# Side-chain swaps in a nanobody against a Thermincola heavy metal transport/detoxification protein

The starting design was a 125-residue nanobody (VHH) modelled against a heavy metal transport/detoxification protein from Thermincola, with CDR2 resting on a target helix and CDR3 running alongside a strand.

Target sequence: MCECCANHAKKHEDHIHVQGVNCGHCVNAIEKALADMPGINGLEHLAEANQLKISFDARLVDVAKLTEIITGLGYNVA

Starting nanobody: QVQLVESGGGLVQAGGSLRLSCAASGRTDSINGMGWFRQAPGKEREFVAAIRWSGGITYYADSVKGRFTISRDNAKNTVYLQMNSLKPEDTAVYYCAALSRLHLFSREDEYYDYWGQGTQVTVSS

This is the structural model for those sequences.
């Protein structure tokens, strides 16, 4: 039984948190900017913290480029 | 407390088209997004496509990009999957699923709260 095979995609999964995300328009703008990026696996709106959690495959997503897109929209990354 | 009912599956020849529908009922005001997954015999269930409820942004598995289109009817709680240029490897049971908690979108089936019973799509060569 190969545990590494079962968990391979999730082993490379990473997350960033976008700050200052307190409205649906903010989420839509960020999401639209990421729509063509391969490797984006999930989005969670952490409304109590005003954060958007972006999950991605670290093998496919250049975190520096992802961060540049988000900061270019006027949001901070933690 | 959300019910999902798929329809539109069937037998089709390679190169053909089918349109799947998924009607949501019940407490649908809590749905963040809906998607399609599929499972062929002997294989793991895999992501096909998803549509975000607000904003209508769509996501696709690489294997179906350019061939499948997910959409929804804004006046109804119904999501569609238009499947074009079908191949034998698209043969599977197709499941509709819905997200209702924190997740606005996910490729991982474990985060989908509601599931239909599935509709068979068979593509003959």
């Amino acid at each position: 039984m190969c545990e590494c095979c079962a968990n391979h995609a999730k082993k490379h999964e990473d997350h960033i948190h976008v700050q200052g995300v307190n409205c649906g328009h903010c989420v839509n703008a960020i999401e639209k900017a990421l729509a063509d990026m391969p490797g984006i696996n999930g989005l969670e709106h952490l409304a109590e913290a005003n954060q958007l959690k972006i999950s991605f495959d670290a093998r496919l997503v250049d975190v520096a480029k992802l961060t540049e897109i988000i900061t270019g929209l006027g949001y901070n990354v933690a | 407390q959300v019910q999902l009912v798929e329809s539109g599956g069937g037998l089709v020849q390679a190169g053909g088209s089918l349109r799947l529908s998924c009607a949501a009922s019940g407490r649908t005001d809590s749905i963040n997004g809906m998607g399609w997954f599929r499972q062929a015999p002997g294989k793991e269930r895999e992501f096909v496509a998803a549509i975000r409820w607000s904003g209508g942004i769509t996501y696709y598995a690489d294997s179906v990009k350019g061939r499948f289109t997910i959409s929804r009817d804004n006046a109804k709680n119904t999501v569609y999957l238009q499947m074009n240029s079908l191949k034998p490897e698209d043969t599977a049971v197709y499941y509709c699923a819905a997200l209702s908690r924190l997740h606005l979108f996910s490729r991982e089936d474990e985060y989908y709260d509601y599931w239909g019973q599935g509709t068979q799509v068979t593509v003959s060569s």

In CDR2, Arg52 formed a salt bridge with target Glu31 and a hydrogen bond to target Asn28. Binder Tyr59 also hydrogen-bonded to that glutamate, while Ile57 lay against target Glu31 and Lys32. In CDR3, Leu102, Leu104, Phe105 and Arg107 made backbone hydrogen bonds along the target strand from Asn41 to His45.

All structures and binding changes here came from computational assessment of predicted interfaces, not from measurement. Each variant was built on and compared with the working design, meaning the best up to that point.

## p.Ile57Phe + p.Phe105Leu + p.Ser106Thr

This combination of a CDR2 swap and two CDR3 swaps ranked worse and was dropped. Originally, Ile57 touched the target helix, Phe105 covered target Asn41 and Gly42, and Ser106 grazed the same pair. The variant could not be placed reliably, and the loss could not be assigned to any one swap.

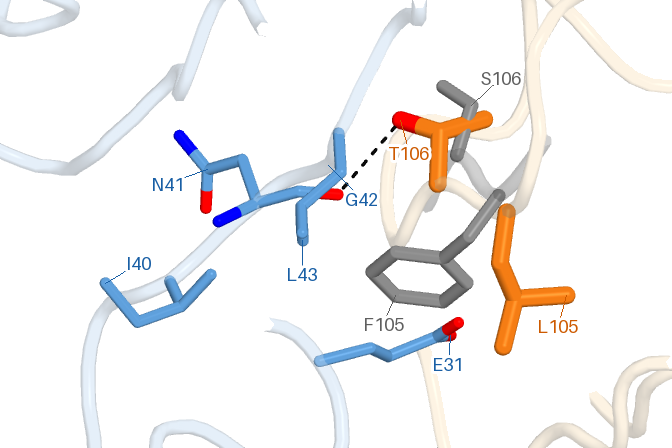
The p.Phe105Leu + p.Ser106Thr swaps near target Asn41, Gly42 and Leu43, with old side chains gray, new ones orange and target residues blue. Only one of the repeated predictions is pictured each time, with dashes for its possible hydrogen bonds; the text goes by what most predictions agree on, which may be fewer bonds.

## p.Tyr59Arg

Arginine in place of CDR2 Tyr59 was predicted to bind more weakly. The tyrosine had leaned against target Glu31 and hydrogen-bonded to it. Although arginine can pair with glutamate, no dependable binding geometry emerged, suggesting that complementary charge could not replace the fit of the ring and its hydroxyl.

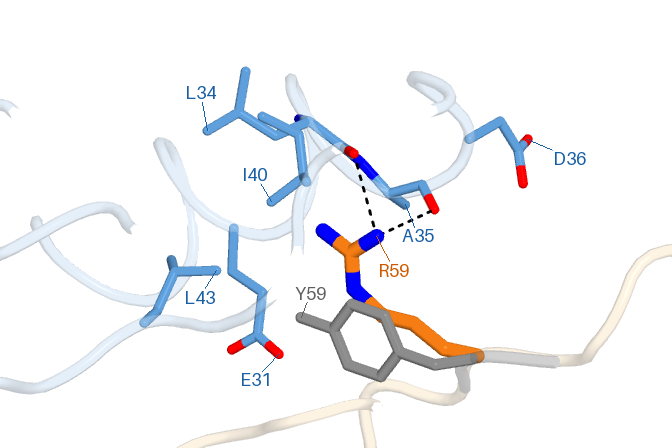
The p.Tyr59Arg swap beside target Glu31, Leu34 and Ala35.

## p.Phe105Leu

On its own, leucine at CDR3 position 105 came out behind in the prediction. Phe105 had lain over target Asn41 and Gly42 while its backbone bonded to target Leu43, whereas the variant's placement was uncertain. Glycine leaves a strand's surface exposed, and a flat ring probably covered that patch better than a branched side chain.

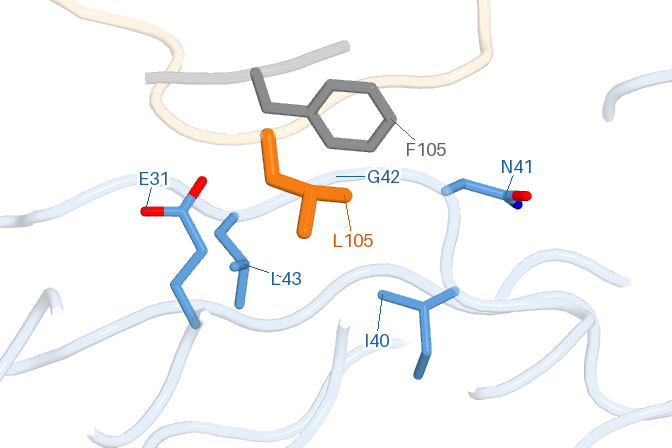
The p.Phe105Leu swap against target Ile40 through Leu43.

## p.Leu102Gly

Reducing CDR3 Leu102 to glycine ranked better, and this became the working design. The backbone hydrogen bond to target His45 survived, and binder Phe105 gained contact with target Leu43. Meanwhile, Arg52 lost its bond to target Asn28, and Tyr59 no longer pressed against target Glu31. Since the leucine had bonded only through its backbone, glycine may have cost little while letting the loop settle along the strand.

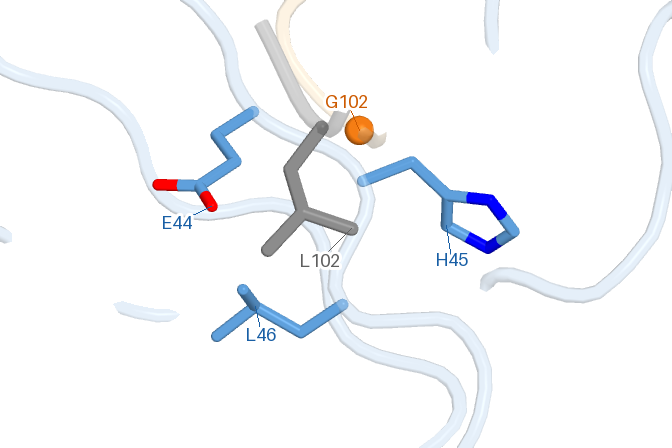
The p.Leu102Gly swap next to target Glu44, His45 and Leu46.

## p.Arg107Gly

Glycine at CDR3 position 107 ranked far worse. Arg107 had hydrogen-bonded to the backbone of target Ile40, rested against target Asn41 and paired with that residue's backbone. The variant had no trustworthy pose. Losing the side chain while loosening the main chain plausibly unsettled this end of the pairing.

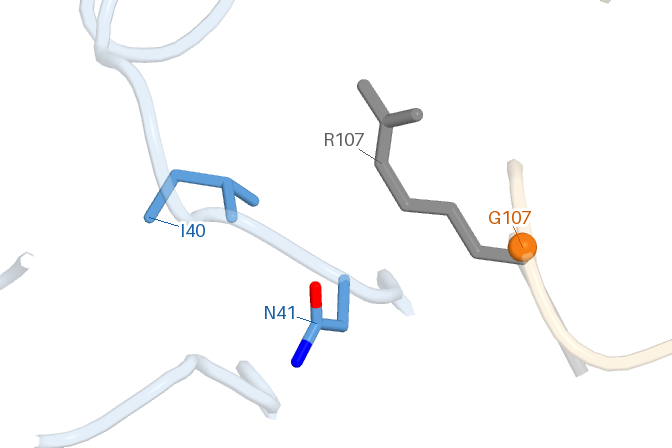
The p.Arg107Gly swap beside target Ile40 and Asn41.

## p.Phe105Tyr

With tyrosine at position 105, the nanobody was predicted to bind more tightly, and the swap was kept. The ring preserved the contacts with target Asn41, Gly42 and Leu43, and the residue now also touched target Ile40 and hydrogen-bonded to its backbone. Binder Arg107 lost its own bond to that backbone, so the new hydroxyl appeared to take over the role.

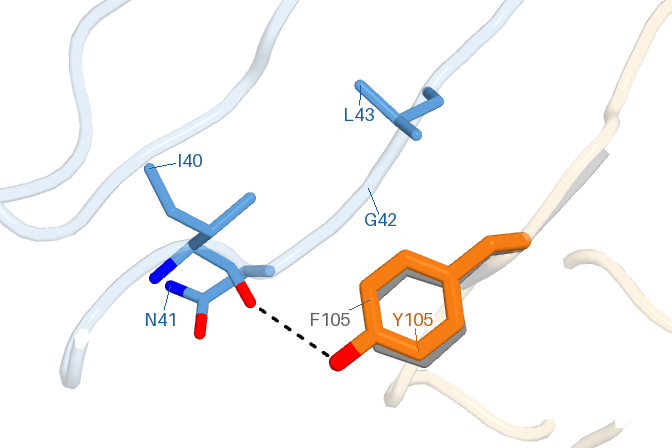
The p.Phe105Tyr swap along target Ile40, Asn41, Gly42 and Leu43.

## p.Tyr105Ser

Serine at the same position came out far behind in the prediction. Tyr105 had spanned target Ile40 through Leu43, but the serine variant could not be positioned with confidence. A hydroxyl was apparently of little use without the ring to extend its reach and cover the strand.

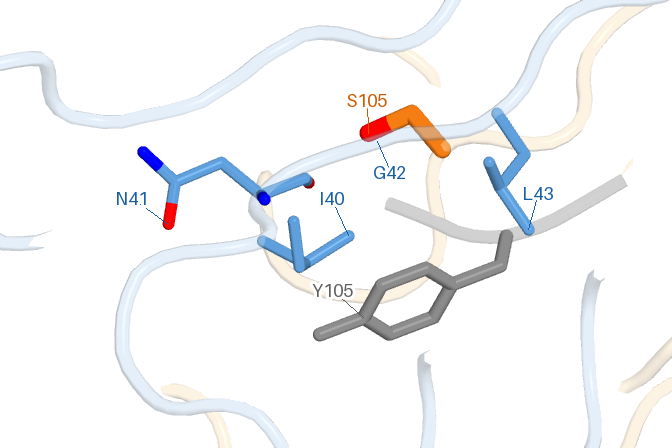
The p.Tyr105Ser variant laid onto the earlier design's pose, near target Ile40 through Leu43.

## p.Arg52Lys + p.Tyr59Trp + p.Gly102Lys

This triple variant was predicted to bind far more weakly. In CDR2, Lys52 kept the salt bridge to target Glu31 but bonded to target Asn28 instead of the Gly24 backbone, which Arg52 had reached in the working design. Trp59 retained contact with target Ala35 but lost the hydrogen bond to Glu31. In CDR3, Lys102 kept its backbone bond and added a salt bridge to target Glu44. Lost hydrogen bonds or reduced loop freedom may have outweighed that addition, though the swaps were not separated.

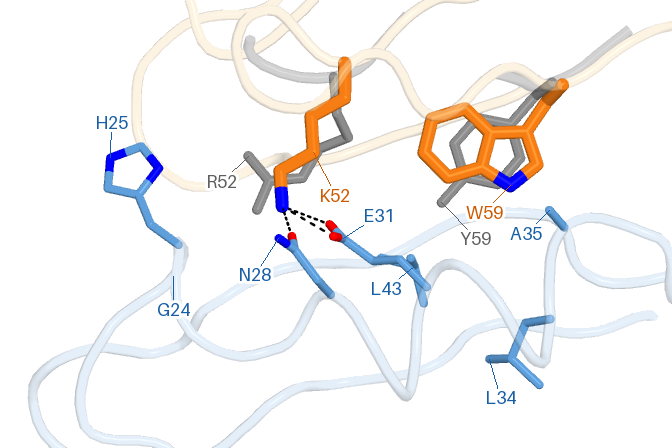
The p.Arg52Lys + p.Tyr59Trp swaps near target Gly24, Asn28, Glu31 and Ala35.

## p.Ile57Val

Shortening CDR2 Ile57 to valine ranked about the same, so the working design kept isoleucine. Both side chains rested against target Glu31 and Lys32, suggesting that the extra carbon contributed little.

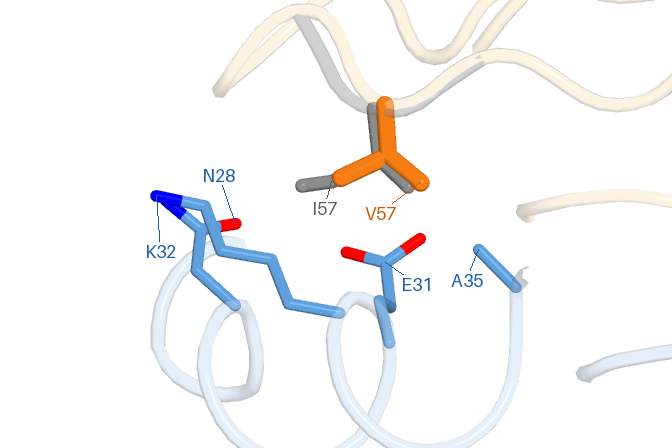
The p.Ile57Val swap facing target Glu31 and Lys32.

## p.Ser106Tyr

Tyrosine at CDR3 position 106 ranked far worse. Serine had only brushed target Asn41 and Gly42, yet its replacement left no reliable binding arrangement. A bulky ring between the strand-pairing binder residues 105 and 107 may have crowded the interface or distorted the loop.

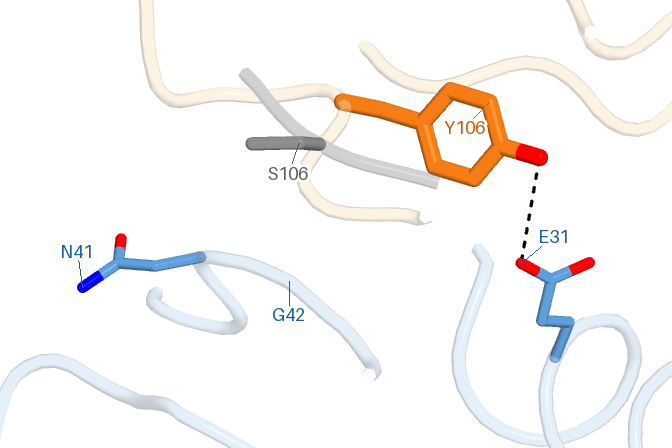
The p.Ser106Tyr swap near target Glu31, Asn41 and Gly42.

## p.Ser54Ile + p.Ile57Val + p.Glu108Tyr

Together, these swaps came out ahead in the prediction, and all three entered the working design. In CDR2, Ser54 had skimmed target Asn28, whereas Ile54 settled against target His25. Val57 touched target Glu31 but no longer Lys32. In CDR3, Glu108 had lacked a steady partner, while Tyr108 lay against target Lys10, Glu13 and Asn41 and hydrogen-bonded to the glutamate and asparagine.

Removing a negative charge near target Glu13 may also have helped. Valine alone had been neutral, so the gain probably came from position 54, position 108 or both, but neither was isolated.

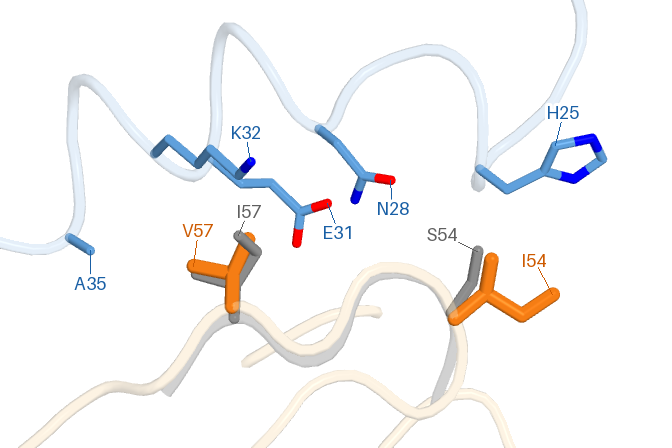
The p.Ser54Ile + p.Ile57Val swaps along target His25, Asn28, Glu31 and Lys32.

## p.His103Arg

Arginine in place of CDR3 His103 was predicted to bind more weakly. Both residues touched target Glu44, but arginine formed no salt bridge with it. Elsewhere, the working design's salt bridge between binder Glu110 and target Lys10 disappeared, which may have accounted for the decline.

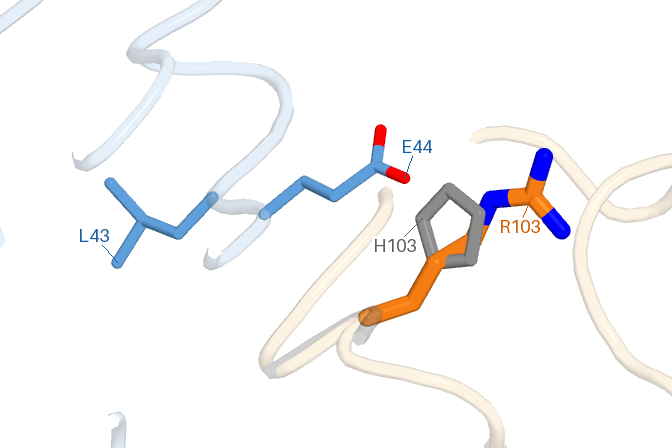
The p.His103Arg swap beside target Leu43 and Glu44.

## p.Leu104Ile

Exchanging CDR3 Leu104 for its isomer ranked worse. Isoleucine kept the contacts with target Gly24 and Leu43, including the backbone bond, and also reached target Glu31. The contacts did not explain the loss, though branching closer to the backbone may have fitted less comfortably between helix and strand.

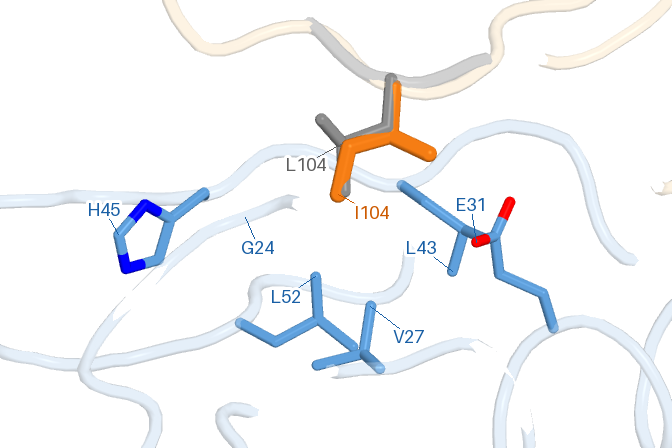
The p.Leu104Ile swap among target Gly24, Val27, Glu31 and Leu43.

## p.Tyr105Lys

Lysine at position 105 came out far behind in the prediction. Tyrosine's close fit along target Ile40 through Leu43 gave way to an uncertain placement. Lysine is long and can donate hydrogen bonds, but like leucine and serine it lacks the flat aromatic face that this patch seemed to prefer.

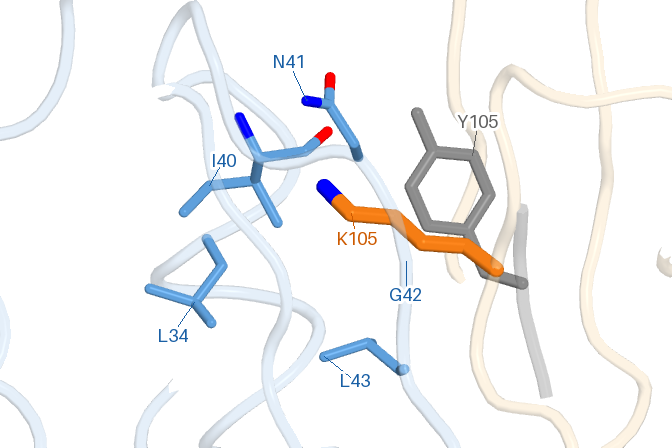
The p.Tyr105Lys variant superimposed on the earlier design's pose, near target Leu34 and Ile40 through Leu43.

## p.Gly55Ser + p.His103Arg + p.Leu104Ile

This combination ranked far worse. In CDR2, Gly55 had scarcely met target Asn28, while Ser55 hydrogen-bonded to target Glu31. Arg103 stayed against target Glu44, and Ile104 traded target Gly24 for Val27 and Glu31. Binder Arg52 switched its hydrogen bond from target Gly24 to Asn28, and Ile54 lost target His25. Both CDR3 swaps had been unfavorable alone, so the costs may have accumulated.

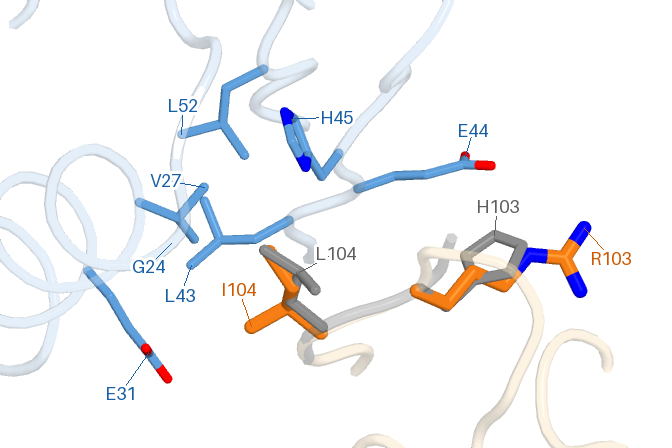
The p.His103Arg + p.Leu104Ile swaps near target Val27, Glu31, Leu43 and Glu44.

## p.Gly55Ser

With serine at position 55 as its only change, the nanobody was predicted to bind more weakly. The hydrogen bond to target Glu31 appeared again, but Ile54 lost contact with target His25 and Tyr59 with target Ala35. Glycine may have allowed a CDR2 shape worth more than the added bond.

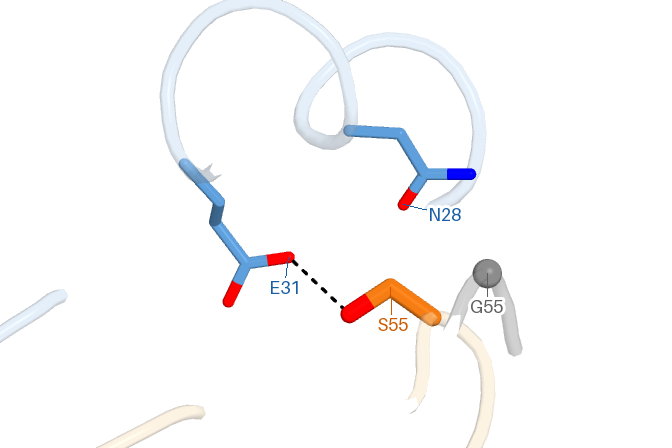
The p.Gly55Ser swap beside target Asn28 and Glu31.

## p.Trp53Leu + p.His103Arg + p.Leu104Ile

These three swaps came out behind in the prediction. Neither tryptophan nor leucine at CDR2 position 53 engaged the target consistently. Arg103 still touched target Glu44, and Ile104 exchanged target Gly24 for Glu31. Binder Tyr59 gained contact with target Leu43, while Tyr105 stopped resting against target Ile40. The result fitted the earlier CDR3 losses and left the effect of Leu53 unresolved.

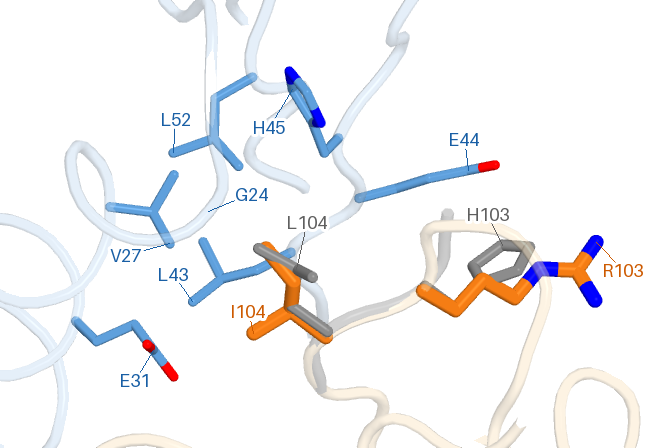
The p.His103Arg + p.Leu104Ile swaps with target Gly24, Glu31, Leu43 and Glu44.

## p.Arg52Asn

Asparagine at CDR2 position 52 ranked worse. It touched and hydrogen-bonded to target Glu31, but gave up arginine's salt bridge there and its bond to the target Gly24 backbone. The short, neutral amide presumably could not link those separate turns of the helix.

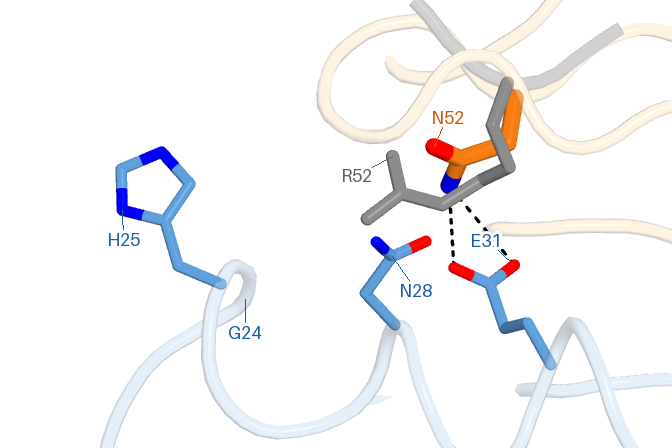
The p.Arg52Asn swap facing target Gly24, Asn28 and Glu31.

## The final design: p.Ser54Ile + p.Ile57Val + p.Leu102Gly + p.Phe105Tyr + p.Glu108Tyr

The best design overall carried these five swaps. It ranked far better than the starting nanobody, and its interface was predicted with confidence.

Final nanobody: QVQLVESGGGLVQAGGSLRLSCAASGRTDSINGMGWFRQAPGKEREFVAAIRWIGGVTYYADSVKGRFTISRDNAKNTVYLQMNSLKPEDTAVYYCAALSRGHLYSRYDEYYDYWGQGTQVTVSS

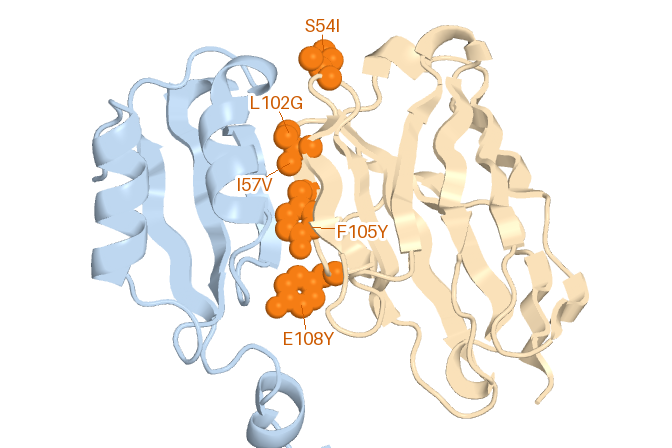
The whole final complex, with the target pale blue, the binder pale orange and the side chains that differ from the start as orange spheres.

## What this target wanted from a binder

Along the target strand from Asn41 to His45, the predictions favored backbone pairing through binder Gly102, Leu104, Tyr105 and Arg107. Position 105 called for an aromatic ring, preferably tyrosine, which also reached the target Ile40 backbone. Among the residues tried nearby, the preferences were glycine at 102, histidine at 103, leucine at 104, a small serine at 106 and arginine at 107.

On the helix, the predictions favored binder Arg52 and Tyr59 around target Glu31, with glycine at 55 and either isoleucine or valine at 57. Hydrophobic Ile54 and aromatic Tyr108, favored as part of one combination, extended the interface toward target His25 and Glu13 respectively.

The predictions argued against removing the ring at binder position 105, putting a large ring at 106 or stripping the side chain from 107. They also gave no reward for simply placing positive residues beside the target's glutamates, or for a new polar contact that came at the expense of the surrounding fit.